Mutating a minibinder against D-glycero-beta-D-manno-heptose 1-phosphate adenylyltransferase

We start with a helical minibinder of 93 residues, modelled with its third helix lying against the target, bacterial D-glycero-beta-D-manno-heptose 1-phosphate adenylyltransferase. Every structure and every effect on binding here is a computed prediction, not a measurement.

The starting design: MDKETKEYTKLFDLLGDNKSPIVFLLAEYYKKKYKKSKSKEYRKMYRFFKKLFEYLELIHNIKMDEGISKEEEKEMFVKAMKRLVKELKNGEL

The target: MFEKWEPLIEIISKKQKGGDKIVFTNGCFDIIHVGHIRYLKRAKKLGDVLIVGINSDNSVRLLKGEGRPITPQEERAEILAGLEFVDYVTFFNELSPYKIIKAFKPDILVKGGDWSVETTIGKDIVEKRGGRVVIIPYVKGVSTSNIINKIKSSFLEE

Predicted starting complex, target first:
Amino acid sequence: MFEKWEPLIEIISKKQKGGDKIVFTNGCFDIIHVGHIRYLKRAKKLGDVLIVGINSDNSVRLLKGEGRPITPQEERAEILAGLEFVDYVTFFNELSPYKIIKAFKPDILVKGGDWSVETTIGKDIVEKRGGRVVIIPYVKGVSTSNIINKIKSSFLEE
Amino acid sequence: MDKETKEYTKLFDLLGDNKSPIVFLLAEYYKKKYKKSKSKEYRKMYRFFKKLFEYLELIHNIKMDEGISKEEEKEMFVKAMKRLVKELKNGEL
């Protein structure tokens, strides 16, 4: 994983100039589940190199409060970096991924769920370079909150 | 419940599924107005709606990635509005 963007930008720039298709996606990825696995595998298949930008602990806590994320950002990054289909992991502190997308200039920008391509942050950066935005649906019924609720329900059963 | 929480909860319900498209268009509208007139008021409105859109994206990302309830989504929206309005009042935009 990369705490600073600059070393990774240099690696990615060289790979991109060499003809590699760079795929970028961002997310929280708190408690890893099969939905994350399927999503990231599909994202990797769109190109040669998959970069994952993790939303920082601070950004998530601003809106979710002290109980979330459950897993600190460094541990989330280490877990993701252990996946075969994730090539690089880094962080961003901004509310939106615009600056990190502008810094990495990916060929393919991937968003999960029901995002609108027309209002996707970073679309302008990617499309001006001849790239594209891809929406990948998430697996229904699998989520960090669903896992937590199942644990809680097991505790209260009886 | 304080007055701000009640008002922002009503705003959340009113905007429904169109929050992000509406806020995006408002940000673009004030961006164009500012570029034409150089008005400080239009710049402030542009920055307000731009940052609101960024909060909405973070909320949406958390919702889609983590699978949160509508009540949790509403709570995050209220927190974002309170922070943003405080920044506006403090001249930080």
């Amino acid at each position: 994983m990369f705490e600073k963007w600059e070393p990774l930008i240099e690696i990615i720039s060289k790979k991109q100039k060499g003809g590699d298709k760079i795929v970028f996606t961002n997310g929280c990825f708190d408690i890893i589940h099969v939905g994350h696995i399927r999503y990231l595998k599909r994202a990797k298949k769109l190109g040669d190199v998959l970069i994952v930008g993790i939303n920082s602990d601070n950004s998530v806590r601003l809106l979710k409060g002290e109980g979330r994320p459950i897993t600190p950002q460094e541990e989330r990054a280490e877990i993701l970096a252990g996946l075969e289909f994730v090539d690089y992991v880094t962080f961003f502190n901004e509310l939106s991924p615009y600056k990190i997308i502008k810094a990495f200039k990916p060929d393919i920008l991937v968003k999960g769920g029901d995002w609108s391509v027309e209002t996707t942050i970073g679309k302008d950066i990617v499309e001006k370079r001849g790239g594209r935005v891809v929406i990948i649906p998430y697996v229904k019924g699998v989520s960090t909150s669903n896992i937590i609720n199942k644990i809680k329900s097991s505790f209260l059963e009886e | 419940m304080d007055k701000e929480t009640k008002e922002y909860t009503k705003l959340f319900d009113l905007l429904g599924d169109n929050k992000s498209p509406i806020v995006f268009l408002l940000a673009e509208y004030y961006k164009k107005k500012y570029k034409k007139s150089k008005s400080k008021e239009y710049r402030k409105m542009y920055r307000f709606f731009k940052k609101l859109f960024e909060y909405l994206e973070l909320i949406h990302n958390i919702k889609m990635d983590e699978g949160i309830s509508k009540e949790e989504e509403k709570e995050m929206f209220v927190k974002a509005m309170k922070r943003l309005v405080k920044e506006l009042k403090n001249g930080e935009l």

Along helix 3, binder Glu57 forms a salt bridge with target Lys111, while binder Tyr55 and Leu58 rest against target Leu63. At the end of the helix, binder Asp65 hydrogen-bonds to the backbone of target Cys28 and Phe29. Helices 2 and 4 add support. This design is our first reference, and a variant replaces it only by improving on it.

1. We begin with serine 20 to alanine and isoleucine 68 to valine, and the predicted verdict is beneficial. Ser20 has no steady partner, whereas Ala20 settles against target Trp115. Binder residue 68 only grazes target Lys64 in either form. The new nonpolar contact is a plausible source of the gain, though the mutations are not tested apart. Both enter the reference.

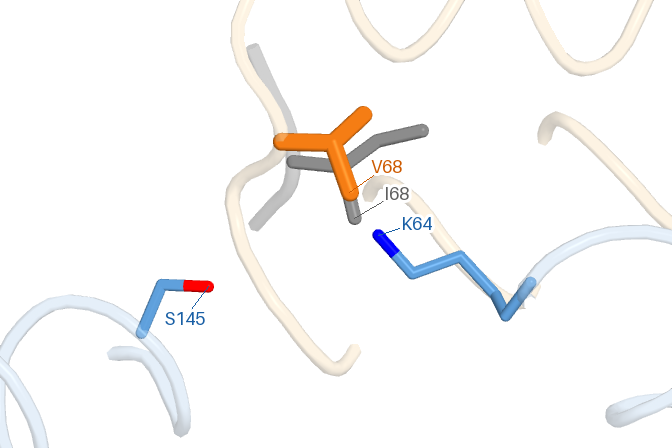
Isoleucine 68 to valine, with the old side chain in gray, the new one in orange, and target Lys64 and Ser145 in blue. Here and below, any dashes link polar atoms that lie close in one sampled model; the description keeps to bonds found in a majority of the models.

2. With phenylalanine 24 to valine, phenylalanine 53 to glutamine, leucine 58 to tyrosine and glutamate 66 to aspartate, affinity is estimated to be lower than that of the reference. Gln53 keeps target Ile121 but loses Trp115 and Thr119. The shorter Asp66 retains salt bridges to target Lys64 and Arg68, yet stops packing against Arg68 and Thr144. These losses may outweigh the hydrogen bonds Tyr58 gains to the target backbone.

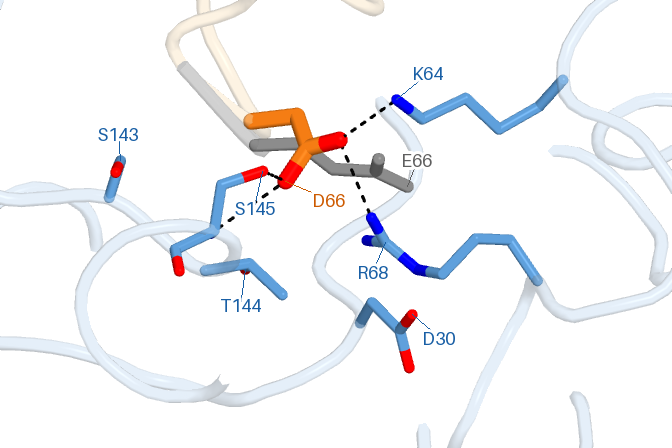
Glutamate 66 to aspartate, near target Lys64, Arg68 and Thr144.

3. For phenylalanine 24 to arginine, glutamate 57 to phenylalanine, leucine 58 to valine and glutamate 72 to arginine, the computed binding outlook is strongly negative. The binder cannot be placed reliably, so we have no new contacts to read. In the reference, Glu57 and Glu72 pair with target Lys111 and Lys64, and removing both acids may be part of the trouble.

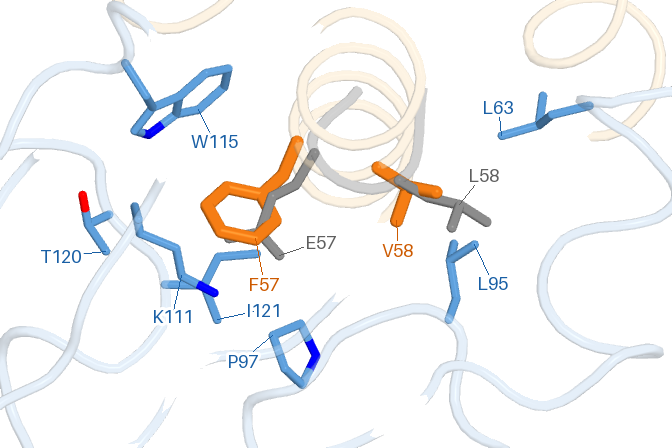
Glutamate 57 to phenylalanine and leucine 58 to valine, with target Leu63, Lys111 and Trp115.

4. Histidine 60 to glycine gives a binder predicted to be on par with the reference. His60 hydrogen-bonds to the backbone of target Gly112 and leans on Trp115, while glycine merely brushes that ring. Those contacts apparently add little on balance. The reference keeps histidine.

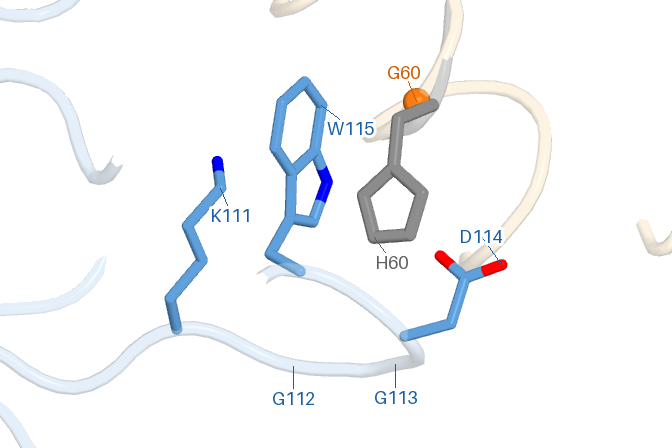
Histidine 60 to glycine, beside target Gly112 and Trp115.

5. Incorporating phenylalanine 53 to leucine is expected to boost affinity. Phe53 lies against target Trp115, Thr119 and Ile121, and leucine only skims the last two. However, neighbouring binder Glu54 gains a hydrogen bond to target Ser96 and contact with Ile121. Perhaps the smaller hydrophobic side chain lets the helix seat better. We carry Leu53 forward.

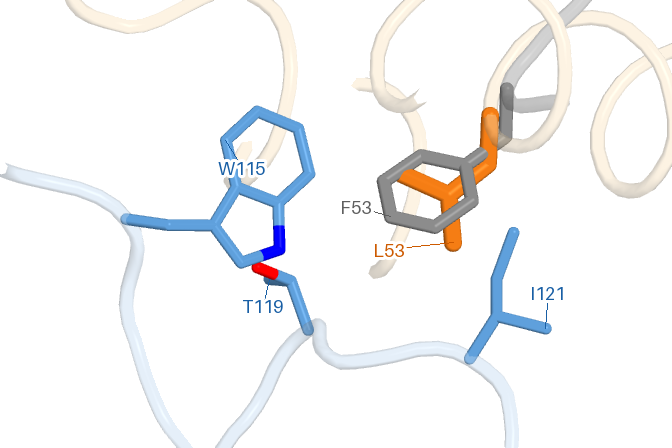
Phenylalanine 53 to leucine, with target Trp115, Thr119 and Ile121.

6. Threonine 9 to serine, proline 21 to tyrosine, leucine 25 to alanine and arginine 83 to isoleucine are together predicted to benefit binding. Before and after, binder positions 9 and 25 have no steady target contact, 21 grazes target Thr119, and 83 rests on target Leu62. The contacts do not explain the gain. All four join the reference.

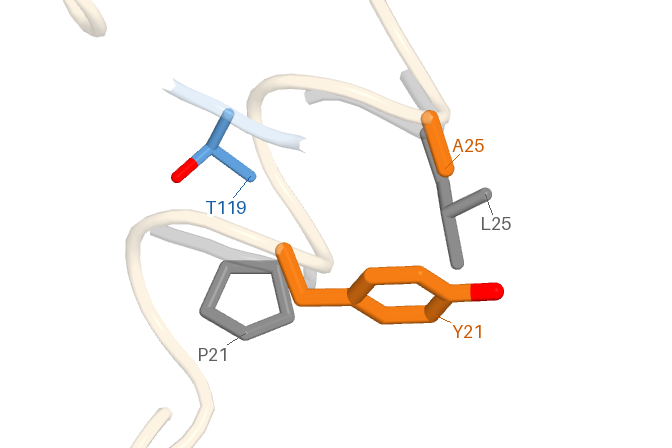
Proline 21 to tyrosine and leucine 25 to alanine, with target Thr119.

7. Next come glutamate 54 to methionine, histidine 60 to tyrosine, aspartate 65 to tyrosine and glutamate 66 to aspartate, and the computed verdict is strongly detrimental. Met54 loses the hydrogen bond to target Ser96, and Tyr60 and Tyr65 lose those to the backbone of target Gly112 and Phe29. Asp66 gives up the salt bridge to target Arg68. New packing by Tyr65 against target His36 and Tyr39 seems a poor exchange for these polar interactions.

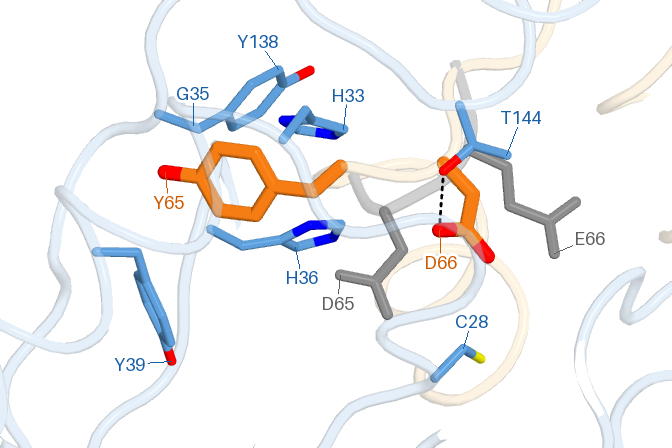
Aspartate 65 to tyrosine and glutamate 66 to aspartate, near target His36, Tyr39 and Thr144.

8. With glutamate 57 to leucine and isoleucine 59 to valine, estimated affinity falls far below that of the reference. Leu57 still meets target Trp115 and Ile121, but cannot form the salt bridge to Lys111 or the hydrogen bond to the Ile121 backbone. Binder residue 59 hardly reaches target Leu63 either way, so the missing carboxylate is the likelier cause.

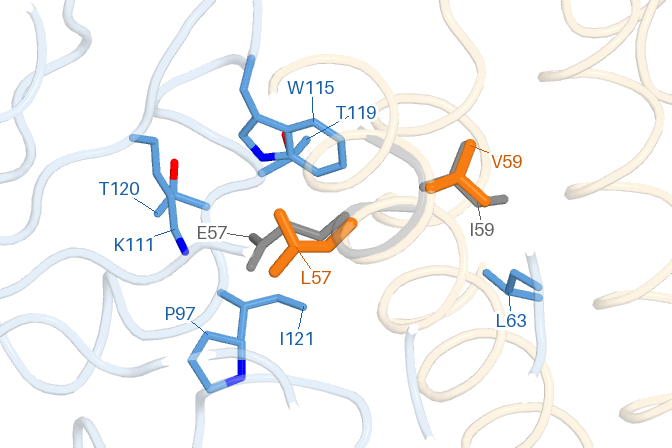
Glutamate 57 to leucine and isoleucine 59 to valine, with target Leu63, Lys111 and Ile121.

9. For lysine 38 to glycine, the predicted binding outlook is neutral. This binder loop position has no steady contact with the target as either residue, which may explain its tolerance. The reference stands.

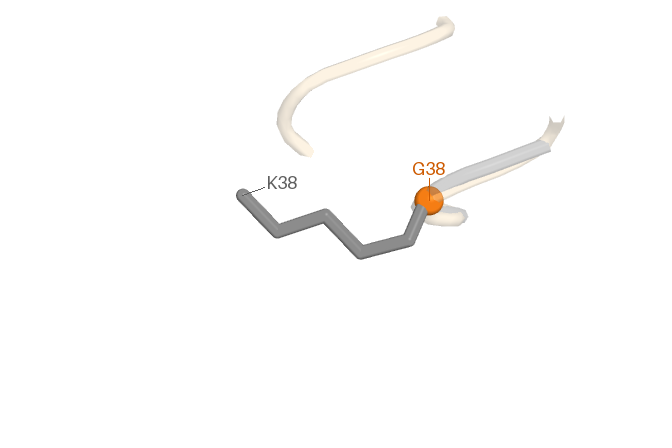
Lysine 38 to glycine, with no target residue near enough to draw.

10. Leucine 14 to phenylalanine yields a binder modelled as about as tight as the reference. Neither side chain engages the target from this spot on helix 1, so the larger ring seems to offer the interface little. Leucine stays in the reference.

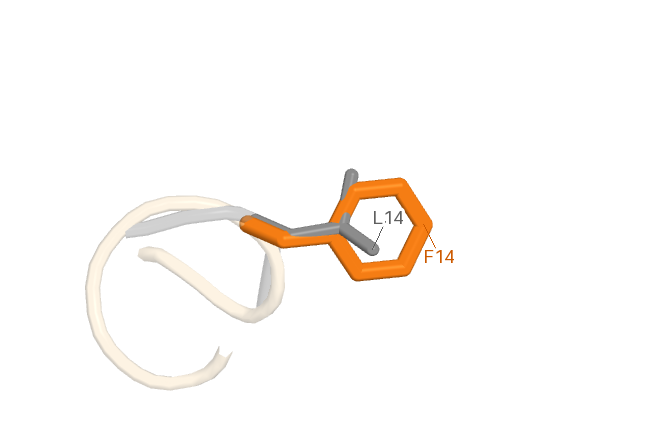
Leucine 14 to phenylalanine, with no target residue within drawing range.

11. Incorporating phenylalanine 24 to tyrosine, glutamate 54 to isoleucine, leucine 58 to serine and glutamate 66 to arginine is predicted to reduce affinity sharply. No dependable arrangement emerges, so we can reason only from the old contacts. Arg66 would put positive charge where glutamate pairs with target Arg68. Ile54 has no side-chain group to bond with target Ser96, and Ser58 offers target Leu63 little nonpolar surface.

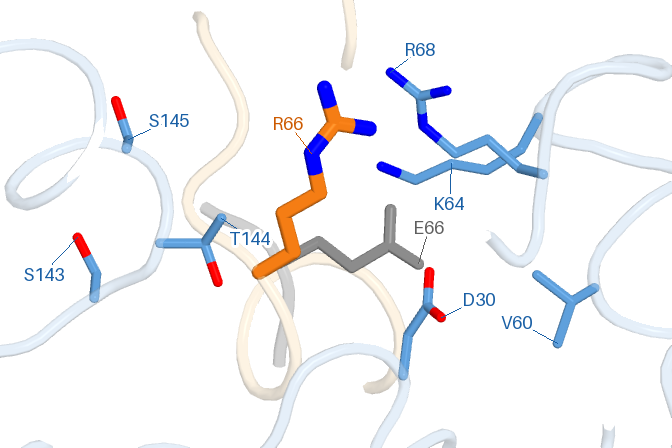
Glutamate 66 to arginine, among target Asp30, Lys64 and Arg68.

12. For aspartate 65 to phenylalanine with methionine 76 to valine, the predicted verdict is strongly detrimental. Like tyrosine earlier, Phe65 lies against target His36 and Tyr39 and forfeits the hydrogen bond to the Phe29 backbone. On helix 4, the shorter Val76 keeps target Leu63 but loses Lys64. Either could contribute, though a ring at 65 again looks a poor substitute for an acid.

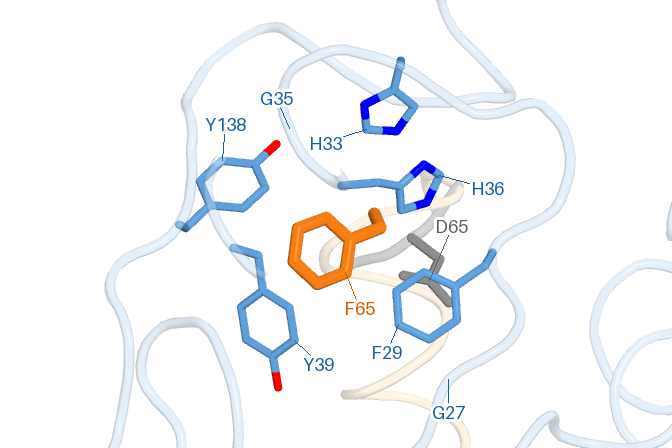
Aspartate 65 to phenylalanine, with target Phe29, His36 and Tyr39.

13. With tyrosine 55 to arginine and glutamate 66 to glycine, affinity is estimated to be below that of the reference. Arg55 holds on to target Leu95 but loses Leu63. Gly66 only brushes the target, without the salt bridge to Arg68 or the backbone hydrogen bonds to Ser143 and Ser145. Glycine's flexibility may also loosen this end of the helix.

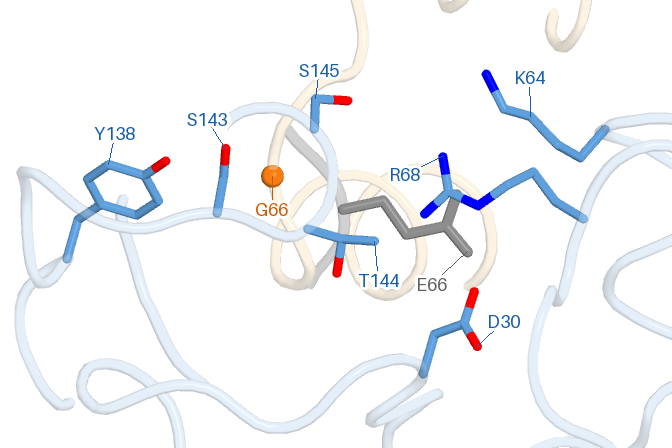
Glutamate 66 to glycine, near target Arg68, Ser143 and Ser145.

14. For alanine 20 to serine, leucine 58 to isoleucine, aspartate 65 to asparagine and glutamate 66 to tryptophan, the modelled outlook is strongly negative. Ser20 bonds to target Thr119, and Ile58 trades target Ser59 for Asn55. Asn65 adds hydrogen bonds, and Trp66 spreads widely over the target but has no salt bridge to its Arg68. Extra contacts, we may infer, do not readily replace two negative charges.

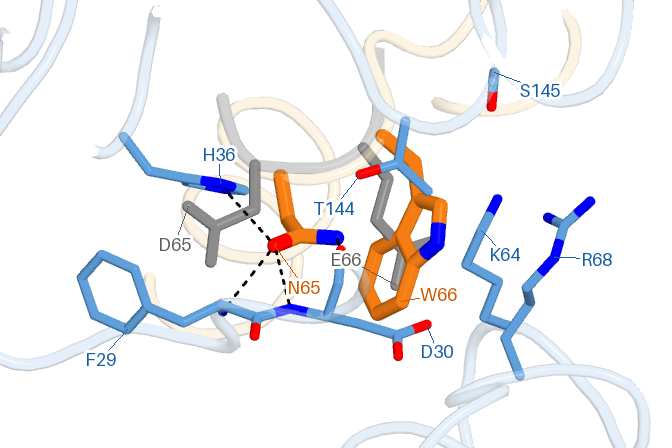
Glutamate 66 to tryptophan and aspartate 65 to asparagine, with target Phe29, Asp30, His36 and Arg68.

15. Glutamate 54 to lysine with glutamate 57 to valine gives a binder predicted to be much looser than the reference. Lys54 stays against target Leu95 and Ser96 but loses the Ser96 hydrogen bond and contact with Ile121. Val57 keeps nonpolar contact with target Trp115 and Ile121 while leaving Lys111 without its binder salt bridge. Again, packing alone seems insufficient here.

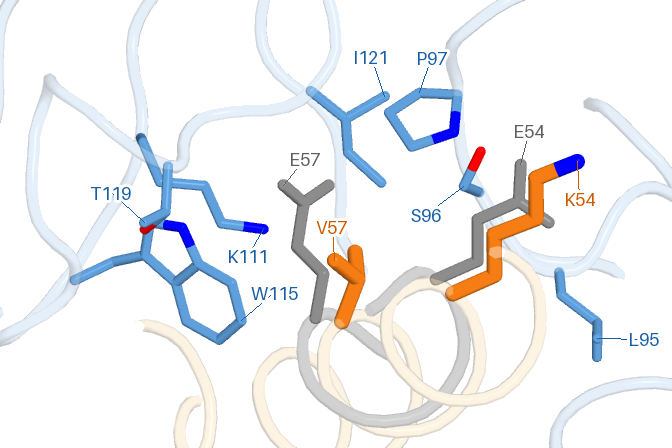
Glutamate 57 to valine and glutamate 54 to lysine, with target Ser96, Lys111 and Ile121.

16. Glutamate 7 to leucine, leucine 14 to phenylalanine, lysine 38 to glycine and aspartate 65 to glutamate give a binder expected to be tighter than the reference. Only position 65 steadily touches the target. Longer by one methylene, Glu65 keeps the charge and the bond to the target Phe29 backbone, adds hydrogen bonds to target His36 and the Cys28 and Thr144 backbones, and reaches Gly27 and Tyr138. That reach is a plausible explanation, since the mutations at 14 and 38 look neutral alone, but neither Glu65 nor Leu7 is isolated. We carry all four forward.

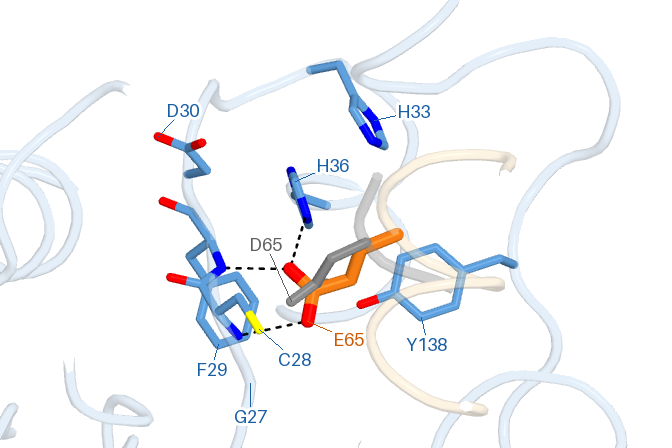
Aspartate 65 to glutamate, with target Cys28, Phe29, His36 and Tyr138.

17. Incorporating alanine 20 to leucine, histidine 60 to isoleucine, isoleucine 62 to aspartate and glutamate 65 to histidine is predicted to reduce affinity greatly. Leu20 loses target Thr119, and Ile60 loses a hydrogen bond to target Asp114. Asp62 exchanges packing on target Leu63 for a salt bridge with Lys64. His65 bonds to target Tyr138 but no longer to the Cys28 and Phe29 backbone. The result fits a need for an acid at 65, without proving it.

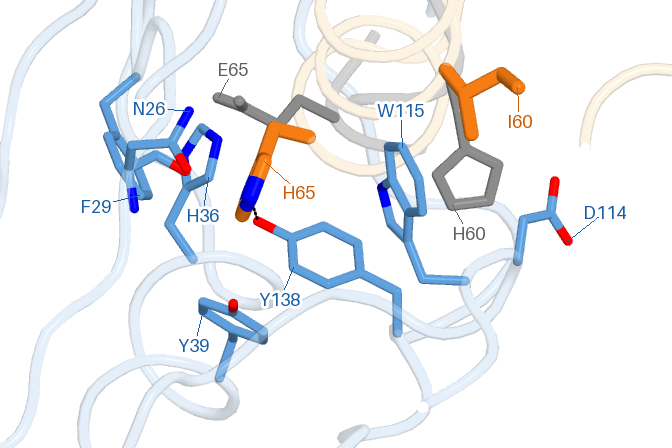
Glutamate 65 to histidine and histidine 60 to isoleucine, with target Phe29, Asp114, Trp115 and Tyr138.

The best design overall is variant 16, with a confidently modelled interface and predicted binding far better than at the start.

Its sequence: MDKETKLYSKLFDFLGDNKAYIVFALAEYYKKKYKKSGSKEYRKMYRFFKKLLEYLELIHNIKMEEGVSKEEEKEMFVKAMKILVKELKNGEL

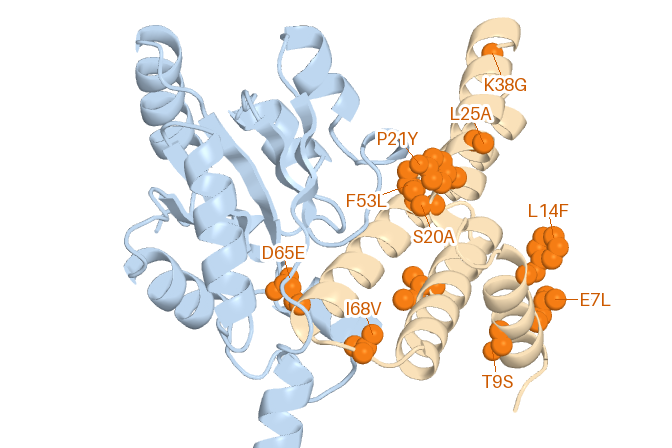
The whole final complex, with the target in pale blue, the binder in pale orange, and side chains that differ from the start as orange spheres.

So what does this target want? The predictions favor well-placed glutamates along binder helix 3. Glu54 bonds to target Ser96, Glu57 pairs with target Lys111, Glu65 meets target His36 and the Cys28 and Phe29 backbone, and Glu66 pairs with target Lys64 and Arg68. Around them, the favored design keeps nonpolar surface: binder Tyr55, Leu58, Ile62 and Met76 against target Leu63, a small alanine at 20 against target Trp115, and leucine in preference to phenylalanine at 53.

The predictions argue against trading those acids for hydrophobic, neutral or positive side chains, above all at 57 and 65, even when the replacement touches more of the target. Variants that shorten Glu66 or replace Leu58 also fare worse. Most of this evidence comes from combined mutations, so it supports the overall pattern more firmly than any single position.